# Nanobody mutations at an APEX1 interface

The target is the DNA repair nuclease and redox regulator APEX1: DAALRSFLARLDARKPVALCGDLNVAHGEIDLRHPRANRRSPGFTAEERQGFDELLDSGFLDSFRHLYPAVPYAYTFWTYLGGARARNVGWRLDYFVISRRLEGALCDSKIRSKVLGSDHCPITLYLAL

The starting binder is a 124-residue nanobody (VHH): QVQLQESGGGLVQAGGSLRLSCTTSGFTSSNYPMSWFRQAPGEEREFVGAIFWNGDATDYADSVKGRFTISRDNAKNTFYLQMNSLKTEDTAVYYCAKFRPGGLVRDSDDARYWGQGTQVTVSS

The predicted pose of the binder on its target:
């Protein structure tokens, strides 16, 4: 985590960075259906969330949450158990984390929740470069 | 280090106005949701209002809606609570709080950092 932040900061000093994929952490309480029940679950521990805090504080943006600061129930992962996806009992674990200096180029960040075939759904980033 | 400092509290007559300030340091405040809470003696902390970085996105408790306004000045790294038409029931210590993106801005248990508070006393 610290090594990743140092690496990304070094790259960002030269050119803007866009990191994408499964970061295996739901950052905010709004990023999972049952935050209070999962305070000690993998993917929502205080330590994992603090690591994500530090990544963003070091000069990066969570592209989806930046554009949609208060939109709830937007997830990228649902377990196969218990009809979780049908009930939207999910987690936002997949992100486009971009250099803060790309903020002006950020057009949209979408979660393709209707795309089936996996316990994760695709995400799409739109930049105007 | 992340720090939050409230100021502007004091004694005011009912019907009057006060403006509270929350000066922040140690983070880029324009990227985080911020809330005001208040606590009267013997009571739990009560949500007052919140502001998000997209400018027009604010949220207010019903008890203050229409009387209180939250704003910010990014150049001064400062958030404001303008309190008008004050009532004796508004007497409390007022706190500002920082949340992570996606935090539950109405839930005091979800705040990451708190200021020290500033006392507002509304006399009749």

Numbering is sequential along each chain, without an antibody scheme. All structures and binding effects here are computed, and none has been measured.

The site on APEX1 includes a loop from H27 to I30, charged residues such as R36, R39, R49, D53 and D57, and a less polar stretch containing L61, H66, P69 and A70. Both chains have an R100, so each is labelled. Every round is built on the running best and compared with it.

## Round 1: R100N

Binder R100N, in CDR3, scores far below the starting design. The arginine lies against target H27 and R49 and forms a salt bridge with D53, despite the like charge on R49. Asparagine is shorter and neutral, so it probably supplies neither the reach nor the charge, though the variant has no reliable pose to check. The arginine stays.

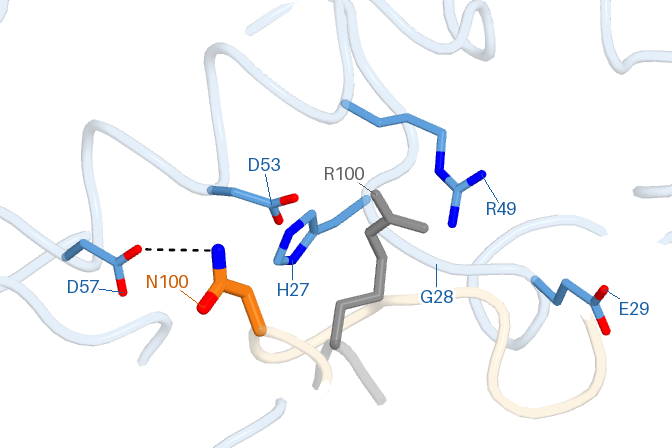
Binder R100N beside target H27, E29, R49 and D53, with the old side chain gray, the new one orange and target residues blue. Each close-up shows one of several predicted models, with close polar atoms joined by dashes; the description keeps to bonds found in a majority of the models.

## Round 2: N31Y and R112A

Combining N31Y in CDR1 with R112A in CDR3 gives a predicted loss. Originally, binder N31 touches target L61, while R112 rests on target D53 and pairs with its charge. The double mutant cannot be placed with confidence, and this round alone cannot divide the blame. The pair is dropped.

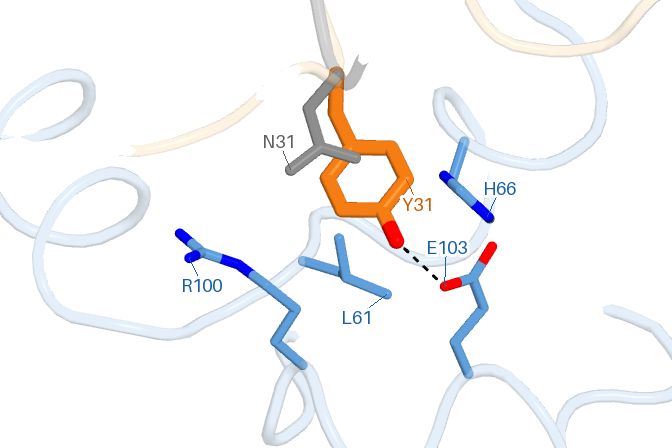
Binder N31Y with target L61, H66, R100 and E103.

## Round 3: R112A

On its own, R112A ranks lower than the start. The binding geometry is uncertain, but alanine cannot replace the salt bridge to target D53. This mutation is enough to cause a loss, so round 2 says little about N31Y. The start remains the running best.

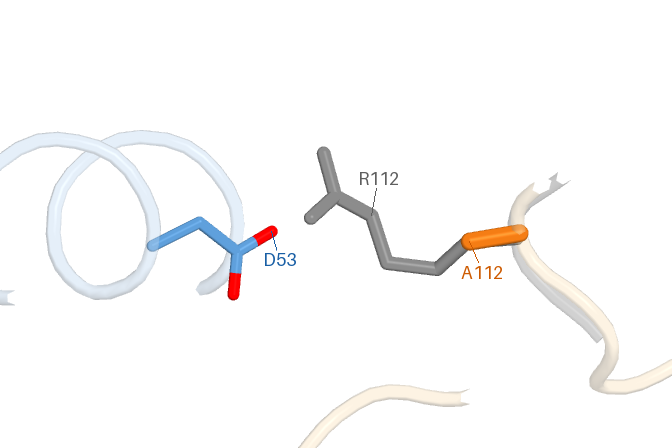
Binder R112A with target D53.

## Round 4: R100K

With binder R100K, computed binding goes down sharply, and no dependable pose emerges. Lysine keeps the positive charge, so charge alone is insufficient. Taken with R100N, this suggests that arginine's flat guanidinium group matters, lying against target H27 and R49 while reaching D53. Arginine is kept.

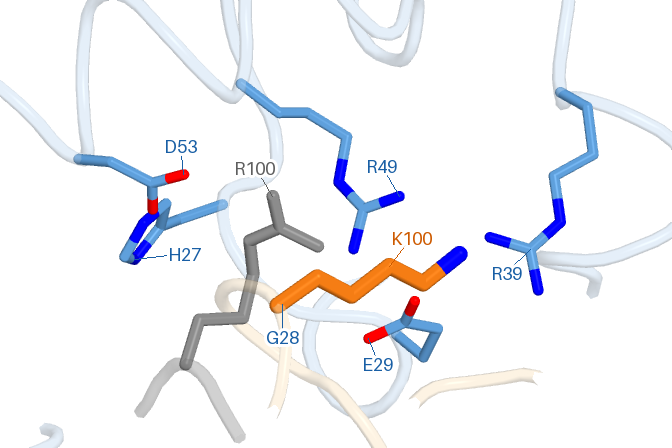
Binder R100K, laid onto the earlier design's pose, with target H27, E29, R39, R49 and D53.

## Round 5: N31Y

N31Y alone brings a large predicted gain. Where asparagine meets only target L61, tyrosine also lies against target H66, R100 and E103, and hydrogen bonds to E103. Elsewhere, binder F52 picks up contact with target P69.

The ring likely fills space that asparagine leaves empty while presenting its hydroxyl to a carboxylate. Its benefit is masked in round 2 by R112A, which shows why a losing pair is worth separating. The N31Y design becomes the running best.

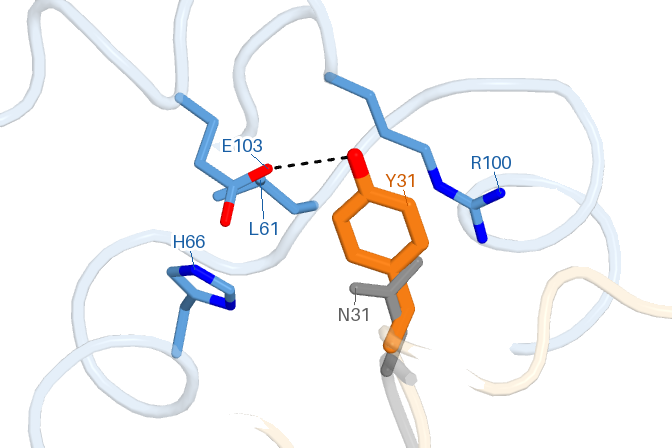
Binder N31Y among target L61, H66, R100 and E103.

## Round 6: Y31R

Y31R ranks far lower than the running best. Of tyrosine's partners, arginine keeps only target R100, which puts positive charges side by side. The hydrogen bond to target E103 disappears, and binder R112 no longer packs against target D53. Lost packing and repulsion may both contribute. Y31 stays.

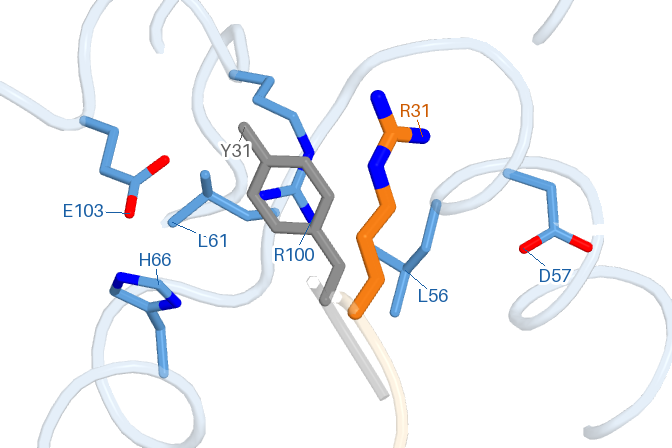
Binder Y31R with target L61, H66, R100 and E103.

## Round 7: Y31W

The mutation Y31W scores below the running best. Tryptophan touches target G59 and R100 but gives up L61, H66 and the hydrogen bond to E103. A larger aromatic group apparently cannot stand in for tyrosine's shape and hydroxyl, and Y31 is retained.

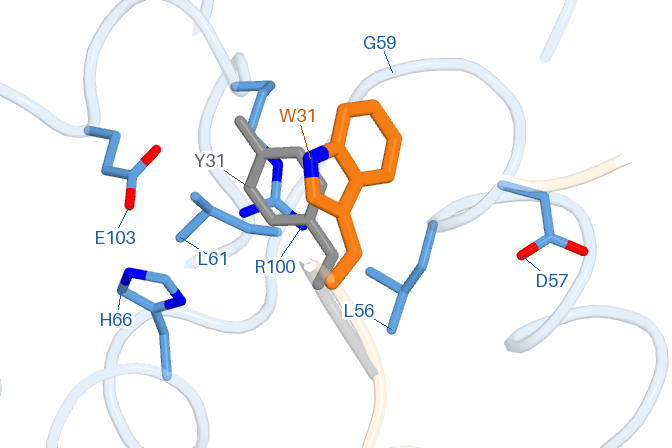
Binder Y31W with target G59, L61, H66, R100 and E103.

## Round 8: L104M and R112K

Together, the CDR3 mutations L104M and R112K produce a predicted loss. Leucine sits against target E29 and I30, whereas methionine keeps only E29. Lysine preserves the salt bridge to target D53 and adds a hydrogen bond to Q50, but loses arginine's packing against D53. Either reduction in packing could be responsible, and neither mutation is carried forward.

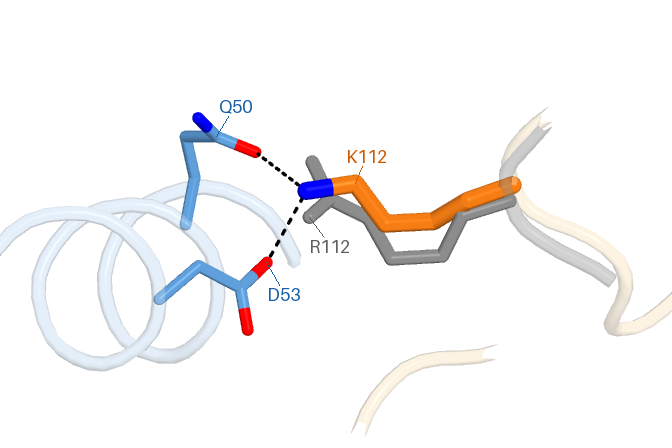
Binder R112K with target Q50 and D53.

## Round 9: F52Y

F52Y, in CDR2, ranks about level with the running best. Both rings cover target P69 and A70, and the added hydroxyl finds no new partner. The ring seems to be what counts on this nonpolar patch. The design keeps F52.

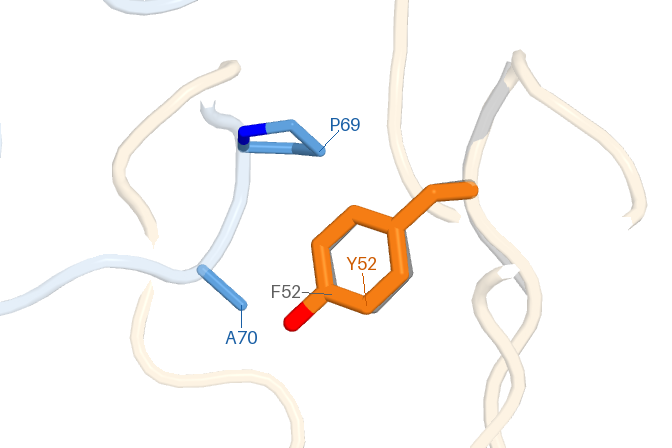
Binder F52Y with target P69 and A70.

## Round 10: D110E

Computed binding is essentially unchanged by D110E in CDR3. The longer glutamate gains a salt bridge to target R39, yet like aspartate it presses a negative charge against target E29. That persistent mismatch, or the cost of ordering a longer side chain, may offset the new pairing. D110 stays in the running best.

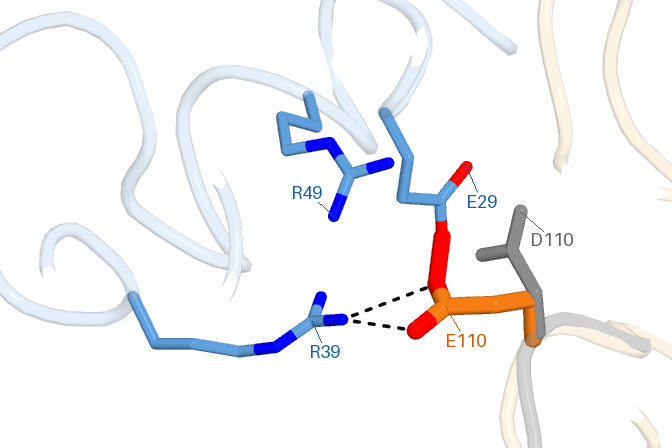
Binder D110E with target E29, R39 and R49.

## Round 11: A57L and D107Y

With A57L in CDR2 and D107Y in CDR3, computed binding goes up. Binder A57 has no consistent target contact, while leucine reaches target P69. Binder D107, paired with target R36 in the starting design, by now sits near the like charge of target E29. Tyrosine removes that charge and only grazes R36.

Other contacts shift too. Binder S29 meets target R100, binder R100 settles against target D53, and binder D110 forms a salt bridge with target R36, while binder Y32 loses its hydrogen bond to target D57. Added nonpolar contact and reduced repulsion are both plausible causes, but neither mutation is tested alone. Both enter the running best.

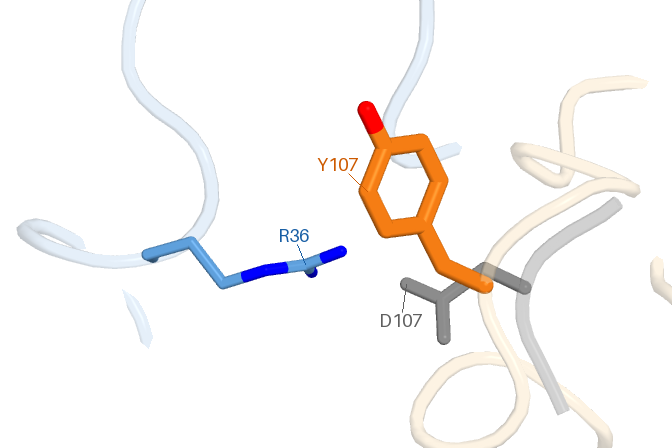
Binder D107Y with target R36.

## Round 12: D110F

D110F scores above the running best. Aspartate has salt bridges to target R36 and R39 but also crowds the negative E29. Phenylalanine instead lies against target E29, P35 and R36. Neighbouring binder D109 gains a salt bridge to R39, while binder T28 loses a hydrogen bond to the backbone of target D57.

Charged side chains also have hydrocarbon stems, and a ring can plausibly use that surface without being repelled by E29. F110 is carried forward.

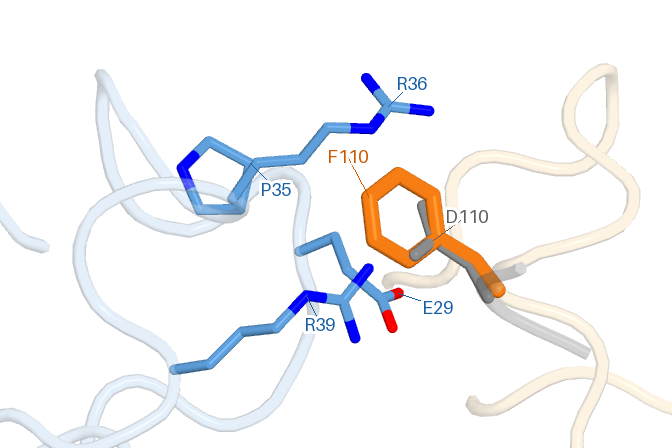
Binder D110F with target E29, P35, R36 and R39.

## Round 13: Y32F

Y32F, in CDR1, gives neither a predicted gain nor a loss. In the running best, Y32 again hydrogen bonds to target D57. Phenylalanine makes no lasting target contact, and binder Y31 also slips away from target R100. The hydrogen bond appears to add little, perhaps because water can replace it. Y32 is kept.

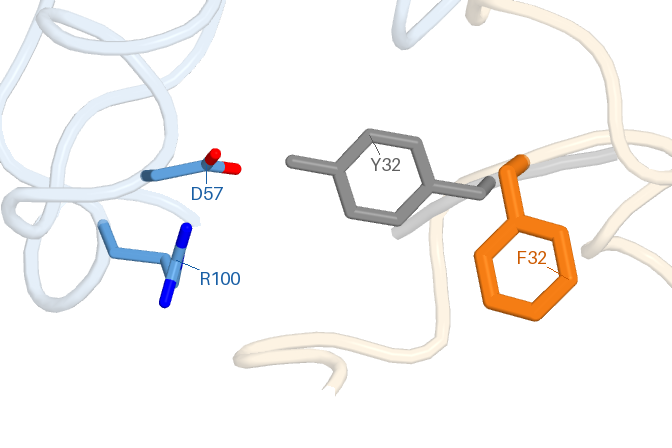
Binder Y32F with target D57 and R100.

## Round 14: Y31R

Applied to the current running best, Y31R ranks lower. This time arginine touches target H66 and forms a salt bridge with E103, and binder T28 regains its hydrogen bond to the target D57 backbone. However, tyrosine's packing against target R100 and E103 is gone. Even a complementary charge seems unable to replace the ring's fit, so Y31 stays.

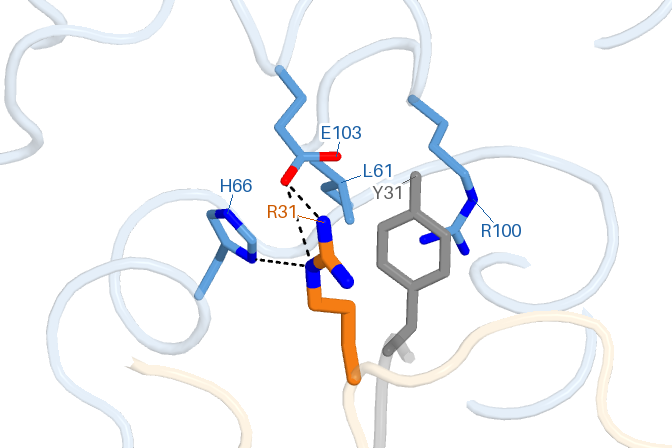
Binder Y31R beside target L61, H66, R100 and E103.

## Round 15: Y31W and F110S

Pairing Y31W with F110S leads to a predicted loss. Tryptophan retains only target H66, and serine trades the ring's contact with target E29, P35 and R36 for a hydrogen bond to E29. Packing is also lost between binder R100 and target D53, and between binder L104 and target I30. Since Y31W alone scores lower in round 7, the share due to F110S is unknown. Neither is kept.

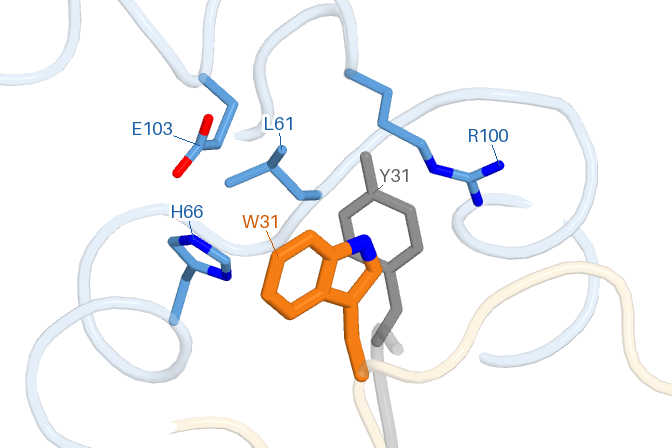
Binder Y31W with target L61, H66, R100 and E103.

## Round 16: F52V

F52V scores far below the running best. Phenylalanine spans target P69 and A70, whereas the valine variant has no trustworthy placement. Given that tyrosine is tolerated here, the likely explanation is that valine, though hydrophobic, is too short to cover the patch. F52 stays.

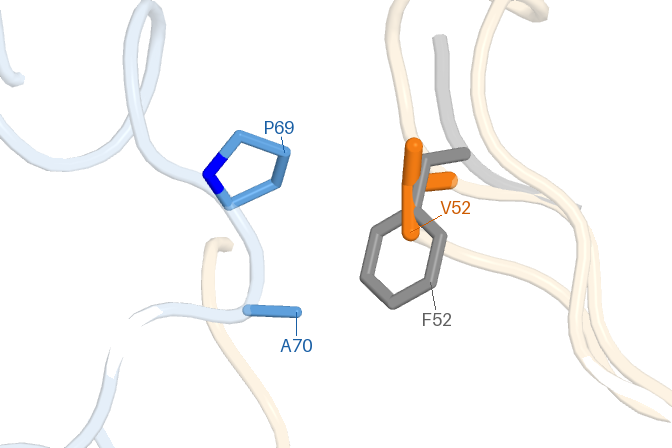
Binder F52V, laid onto the earlier design's pose, with target P69 and A70.

## The design with N31Y, A57L, D107Y and D110F

The overall best is the round 12 design, which ranks far higher than the start and has a confidently predicted interface: QVQLQESGGGLVQAGGSLRLSCTTSGFTSSYYPMSWFRQAPGEEREFVGAIFWNGDLTDYADSVKGRFTISRDNAKNTFYLQMNSLKTEDTAVYYCAKFRPGGLVRYSDFARYWGQGTQVTVSS

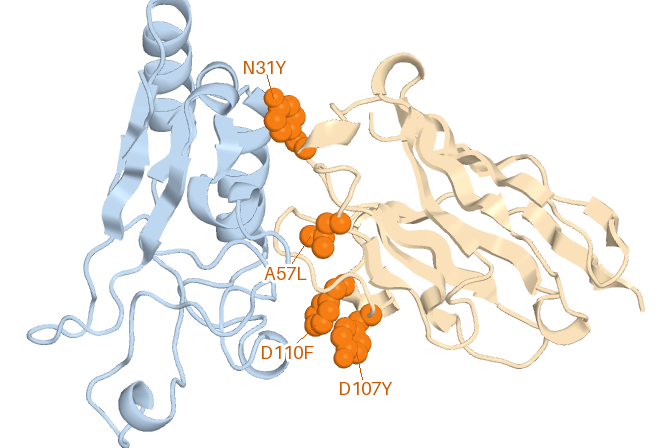
The whole complex, with the target pale blue, the binder pale orange and the side chains that differ from the start as orange spheres.

## What APEX1 wants from a binder

In CDR1, the predictions favor tyrosine at 31, fitted against target H66, R100 and E103 with a hydrogen bond to E103. Asparagine, arginine and tryptophan all rank lower there. The hydroxyl of binder Y32 appears dispensable.

In CDR2, they favor an aromatic ring at 52, either phenylalanine or tyrosine, over target P69 and A70. Binder W53 lies against target R65, H66 and P69, although it is never varied. Binder L57 also reaches P69, but its predicted benefit is seen only together with Y107.

In CDR3, they favor arginine at 100 and 112, both paired with target D53, with the firmer evidence at 100. Binder P101, the G102 backbone and L104 follow the target loop from H27 to I30. At 110, phenylalanine against target E29, P35 and R36 is preferred to an acid, while binder D109 pairs with target R36 and R39.

The predictions argue against shrinking binder F52 to valine, cutting R112 back to alanine, or replacing binder R100 even with lysine. They also suggest keeping acidic side chains away from target E29, and not giving up close packing just to add a salt bridge or hydrogen bond.